# A nanobody against a Rhizobium DUF6894 protein

The starting design was a nanobody of 113 residues, modelled with its three CDR loops and part of its framework against a DUF6894 domain-containing protein from Rhizobium.

Target sequence: MSLYYFHVVGQKSKIEDLEGTDCADLGAATAEAIANARDLMAHAIRQGRDRSSRSIEVRDADGTIVLTVPFRQAISEAE

Starting nanobody: DVQLVESGGGLVQPGGSLRLSCAASESIFSIDVMAWYRQGPGEQRELVAVILGETNTNYADSVKGRFTISRDNAKNMVYLLMSNLRPEDTAVYYCNRDYLGPWGQGTQVTVSS

Every structure and binding outcome here came from a prediction, and none was measured. Residues are numbered sequentially along each chain, not by an antibody scheme.

In CDR1, I31 lay against target A74 and I75, and V33 against target T30. In CDR2, V50 met target L26 and T30, L52 sat among target I34, V69 and Q73, and N56 and N58 formed hydrogen bonds to the target backbone. Framework residues Y37 and L47 covered target D25, while Y99 of CDR3 rested on target A24 and A28. This design was the first reference, meaning the best so far, on which each new variant was built.

## CDR2 and its surroundings

The first mutation, T57->S, changed a residue that only grazed target L67. The variant came out ahead in the prediction and became the reference. Serine, a methyl group smaller, grazed the same residue, so the contacts did not explain the gain.

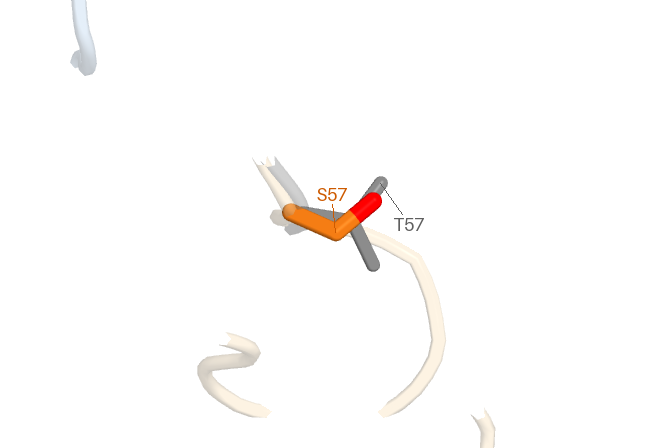
T57->S, with the old side chain gray and the new one orange; target residues, blue in close-ups, are too distant to appear here. The close-ups each come from a single predicted structure, whose polar contacts are dashed; the text counts only contacts that most of the models share.

E54->D shortened an acidic side chain that had no lasting contact with the target. Predicted binding was about the same, and the reference stayed. Aspartate found no steady partner either.

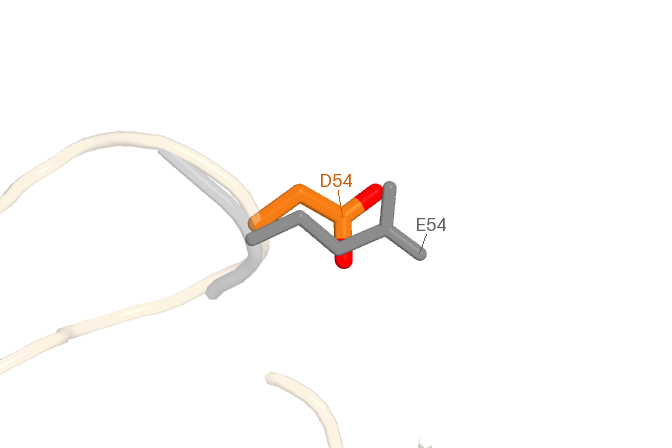
E54->D, with no target residue near enough to be drawn.

## CDR1 and the target loop around S76

I31->S/N58->G altered two loops at once. In the reference, I31 lay against target A74, I75 and S76, while N58 touched target L26 and hydrogen-bonded to the backbone of target V66. This variant was predicted to bind more tightly, and both mutations were carried forward.

S31 still met target A74 and I75 and added a hydrogen bond to target S76, whereas G58 only brushed target L26 and L67. A small hydroxyl side chain may have suited this partly polar loop, although neither mutation was tested alone.

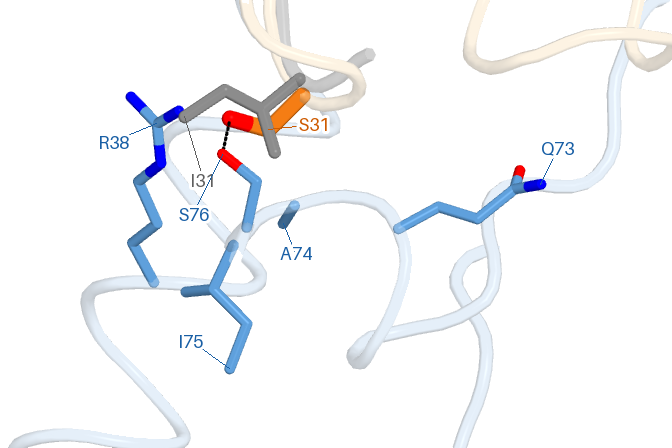
I31->S beside target R38, Q73, A74, I75 and S76.

F29->S/S31->I replaced a phenylalanine that skimmed target S76 and the serine that hydrogen-bonded to it. The pair came out behind in the prediction. S29 had no steady contact, and I31 lay against target A74, I75 and S76 without the hydrogen bond. That fitted a preference for serine at 31, though losing the aromatic ring could also have mattered.

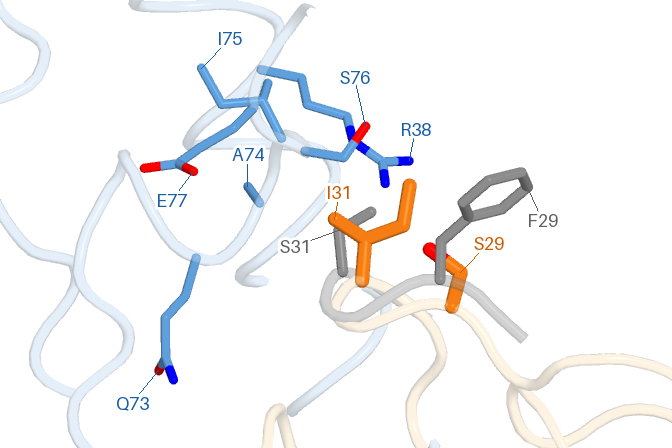
F29->S/S31->I with target R38 and the stretch from Q73 to E77.

## CDR2 between the target's strand and helix

N56->L exchanged an amide for a hydrocarbon of similar size. The asparagine had hydrogen-bonded to target Q73 and to the backbone of target T68. The variant fell far behind in the prediction, and it could not be placed reliably on the target. A leucine side chain cannot make hydrogen bonds, which suggested that those of N56 helped hold CDR2 against the strand.

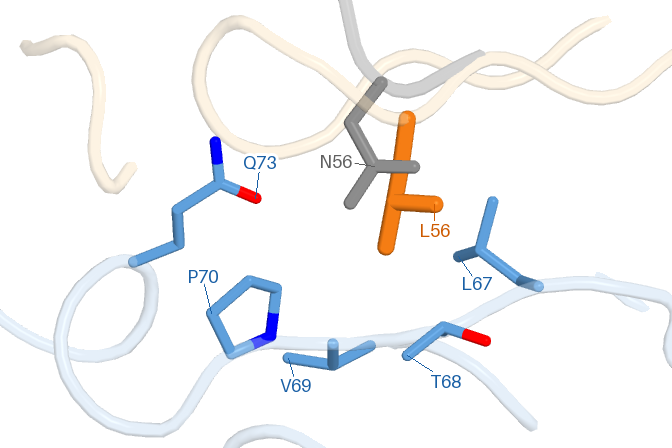
N56->L, laid onto the reference pose, near target L67, T68, V69 and Q73.

L52->Y put an aromatic ring where leucine had nestled among target I34, V69 and Q73. Binding was predicted to be much weaker. The tyrosine lay against target T30, L67 and V69, and binder N56 lost its bond to the target T68 backbone. Binder F29 gained contact with target S76, and the backbone of binder S31 bonded to target R38. The larger ring probably shifted the way the loops sat.

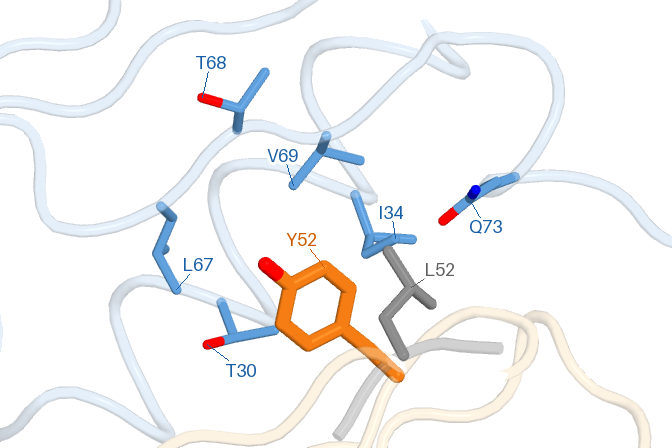
L52->Y among target T30, I34, L67, T68, V69 and Q73.

E54->D was then tried on the current reference, where the glutamate still lacked a steady target partner. The prediction hardly moved, and the mutation was not kept. Aspartate preserved the charge and likewise stayed clear of the interface.

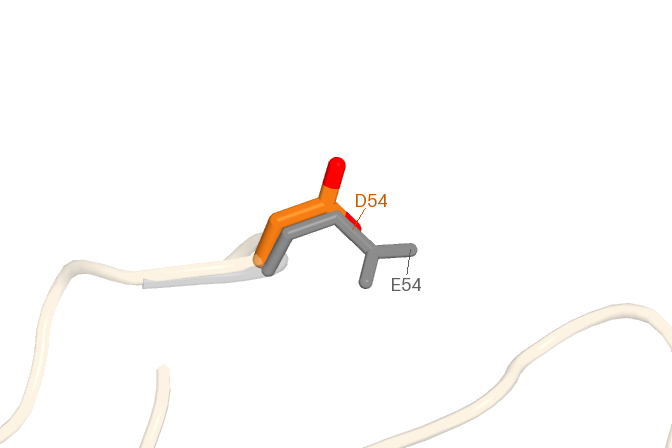
E54->D, with no target residue within drawing range.

L52->A cut back the side chain that reached target I34, V69 and Q73. This variant came out far behind in the prediction. Alanine made only glancing contact with those residues and target T30, and binder N56 again lost its bond to target T68. Hydrophobic bulk at 52 seemed to fill the space between helix and strand and to support that neighbouring bond.

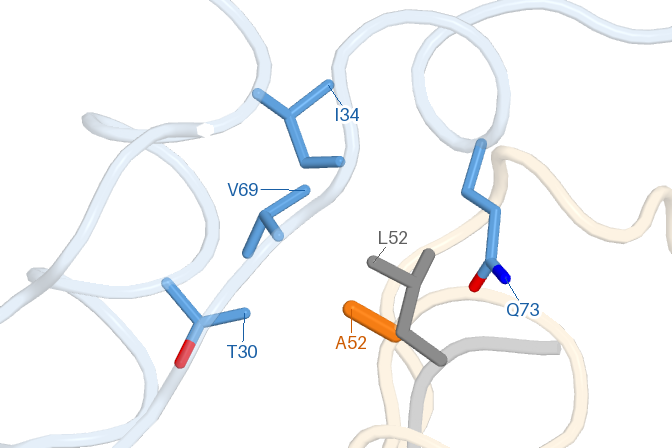
L52->A facing target T30, I34, V69 and Q73.

## Position 31, alone and with CDR2

S31->N gave a larger polar side chain to the position that touched target A74 and I75 and bonded to target S76. The variant was predicted to bind much more weakly. Yet asparagine kept those interactions and added a hydrogen bond to the backbone of target A74, so the contacts did not account for the loss. Its size may have been a burden; in any case, an extra modelled hydrogen bond did not guarantee a gain.

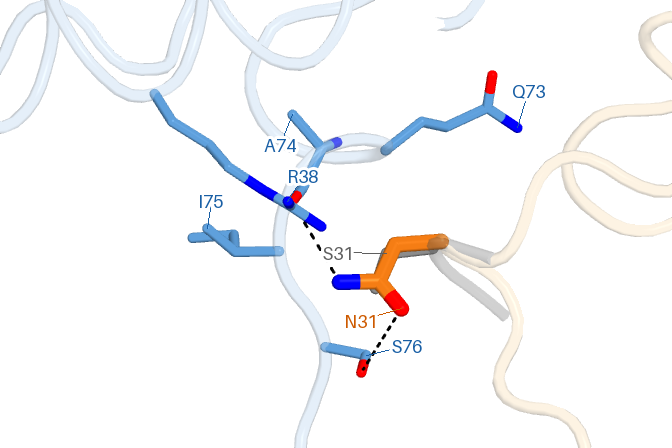
S31->N next to target R38, Q73, A74, I75 and S76.

S31->Y/L52->F placed rings where serine had bonded to target S76 and leucine had met target I34, V69 and Q73. The prediction put this pair far behind. Y31 touched the target loop without the hydrogen bond, while F52 kept leucine's partners and also reached target A74. Binder N56 once more lost its bond to target T68. Crowding was a plausible cause, but either ring could have been responsible.

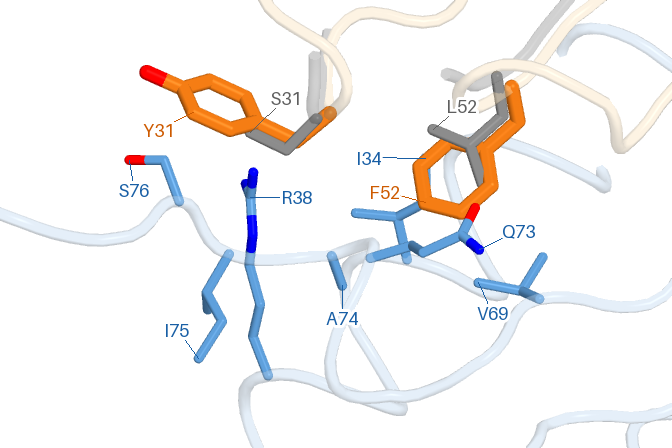
S31->Y/L52->F with target I34, R38, V69 and Q73 through S76.

S31->V/V50->M removed the hydroxyl that bonded to target S76 and lengthened a side chain resting on target L26. Weaker binding was predicted. V31 lay against target A74, I75 and S76, M50 spread over target L26, T30 and L67, and binder Y99 traded target G27 for A24. The missing hydrogen bond or the bulk of methionine might have outweighed the broader contact.

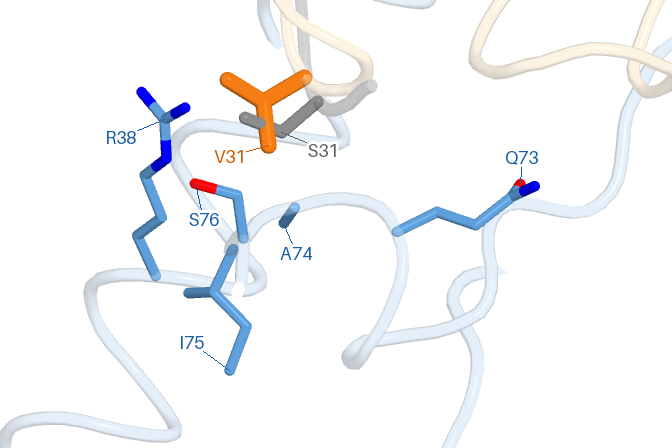
S31->V alongside target R38, Q73, A74, I75 and S76.

## CDR3 and the rim of the interface

G101->E added a charge at a CDR3 position with no persistent target contact. It came out about level in the prediction and was not adopted. The glutamate also stayed off the target, which probably explained the tolerance, although binder F29 settled against target S76.

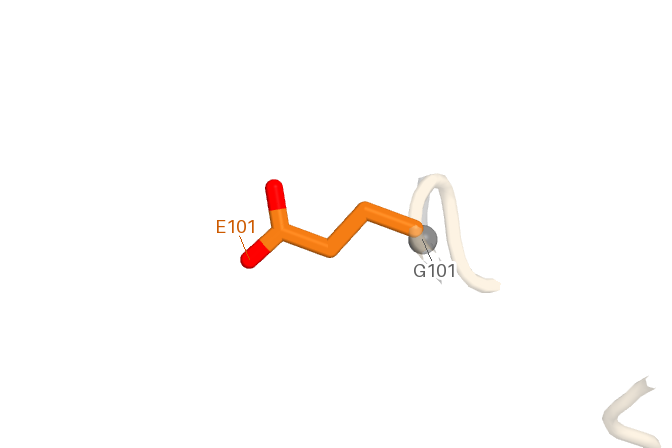
G101->E, with no target residue close enough to show.

S31->I/S57->D changed two serines, the first bonded to target S76 and the second just grazing target L67. This variant was predicted to bind far more weakly. I31 touched target I75 and S76 but lost both the hydrogen bond and the contact with target A74, while D57 remained at the fringe of target L67. Isoleucine was again a suspect, though the new charge may have added to the cost.

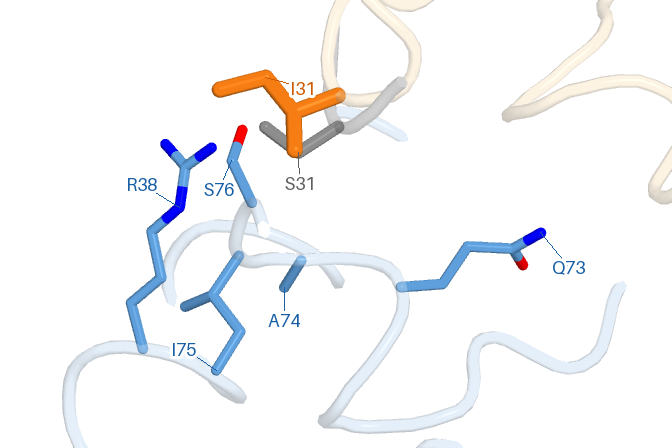
S31->I near target R38, Q73, A74, I75 and S76.

S57->Y/D98->V made two rim positions more hydrophobic; S57 had brushed target L67, and D98 target A31. The variant landed behind the reference in the prediction. Y57 still only brushed target L67, and V98 skimmed target G27, A28 and A31.

Elsewhere, binder F29 and N56 gained contact with target S76 and L67, respectively. However, binder Y37 lost its hold on target D25, hydrogen bond included, and binder Y99 left target G27. Changes at the rim had apparently disturbed the framework side of the interface.

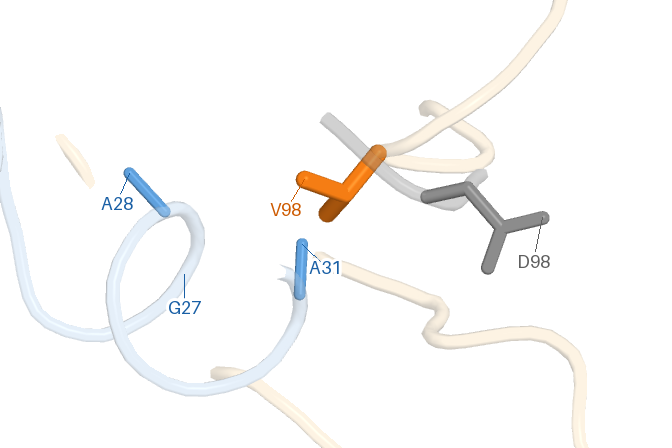
D98->V opposite target G27, A28 and A31.

## CDR2 and CDR3 along the target helix

L52->D/Y59->H replaced the leucine among target I34, V69 and Q73, along with a tyrosine that lightly touched target L26. Predicted binding dropped sharply, and no dependable arrangement of the complex emerged. Burying a carboxylate beside hydrophobic residues is usually costly, which offered a likely reason, though the histidine's share was unknown.

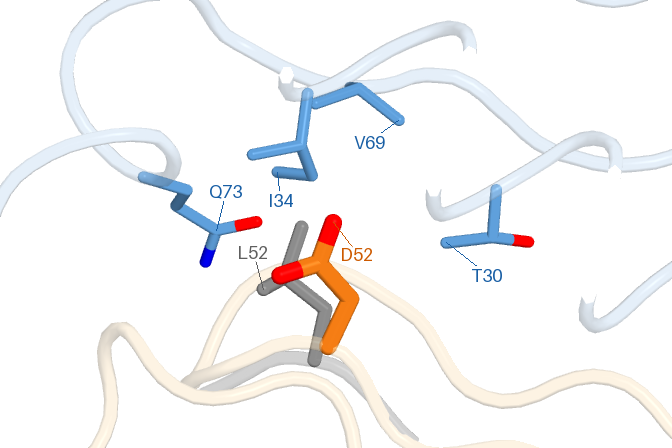
L52->D, superimposed on the reference pose, with target T30, I34, V69 and Q73.

L52->E/Y99->W put a longer acid in the same site and enlarged the ring lying on target G27 and A28. It came out far behind in the prediction, with a placement too uncertain to read contacts from. The charge may have been responsible, or tryptophan may have fitted poorly against the helix.

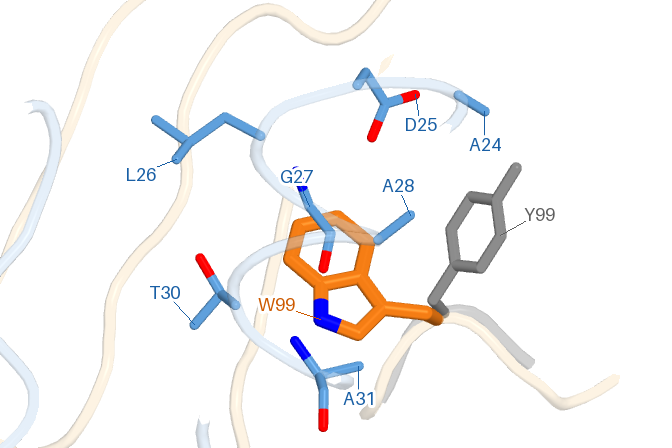
Y99->W, laid onto the reference pose, near target A24 through A28, T30 and A31.

L52->K/Y99->W brought a positive charge to leucine's place beside target I34 and V69, with the same change of ring over target G27 and A28. Much weaker binding was predicted, again without a trustworthy placement. Together, these variants suggested that neither charge suited position 52, but tryptophan was never tested separately.

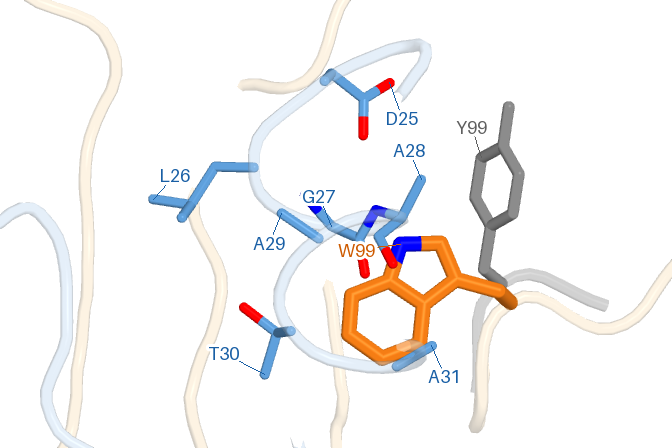
Y99->W, overlaid on the reference pose, beside target D25 through A31.

V50->Y/G58->V enlarged two residues near target L26: V50 had rested on it, and G58 had skimmed it and target L67. The prediction left this variant far behind and gave it no reliable position on the target. Tyrosine may have been too large, or valine may have resisted a backbone shape that glycine allowed.

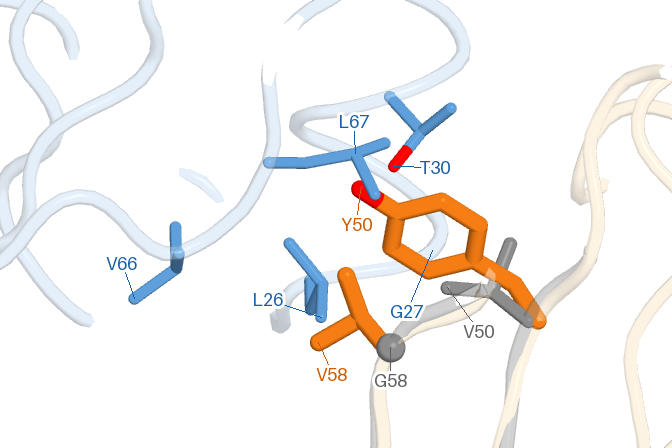
V50->Y/G58->V, laid onto the reference pose, with target L26, G27, T30, V66 and L67.

L52->V shortened the branched side chain that met target I34, V69 and Q73. Predicted binding was essentially unchanged, so the reference kept leucine. Valine leaned on target T30 and I34, binder F29 and V50 gained contact with target S76 and G27, respectively, and binder S31 hydrogen-bonded to target R38. Unlike alanine, valine seemed to retain enough hydrophobic bulk, perhaps helped by these adjustments.

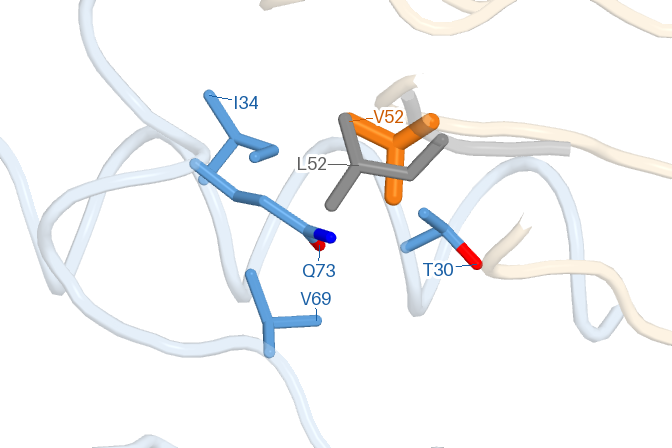
L52->V amid target T30, I34, V69 and Q73.

## The whole interface

The best design overall carried I31->S/T57->S/N58->G. It came out far ahead of the start in the prediction, with moderate confidence in its modelled interface.

Final nanobody: DVQLVESGGGLVQPGGSLRLSCAASESIFSSDVMAWYRQGPGEQRELVAVILGETNSGYADSVKGRFTISRDNAKNMVYLLMSNLRPEDTAVYYCNRDYLGPWGQGTQVTVSS

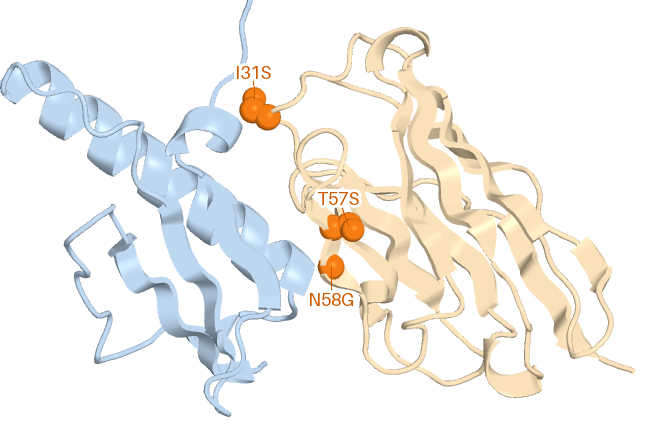
The final complex, with the target pale blue, the binder pale orange and the side chains that differ from the start as orange spheres.

The predictions favored a medium-sized, branched hydrophobic residue at binder position 52, leucine or valine, against target I34. They also favored asparagine at 56, bonding to target Q73 and the T68 backbone, and a small serine at 31, bonding to target S76. Serine was preferred to threonine at 57, while glycine at 58 was supported only in combination. The rest of the modelled interface set binder V33 on target T30, binder Y37 and L47 at target D25, binder V50 on target L26, and binder Y99 over target G27 and A28.

The predictions disfavored alanine or tyrosine at 52, leucine at 56 and asparagine at 31. Paired mutations also argued, less directly, against charge or phenylalanine at 52, other larger residues at 31, and added bulk at 50 and 58. Overall, they favored a binder that filled the target's hydrophobic patch without crowding it and kept the surrounding hydrogen bonds in place.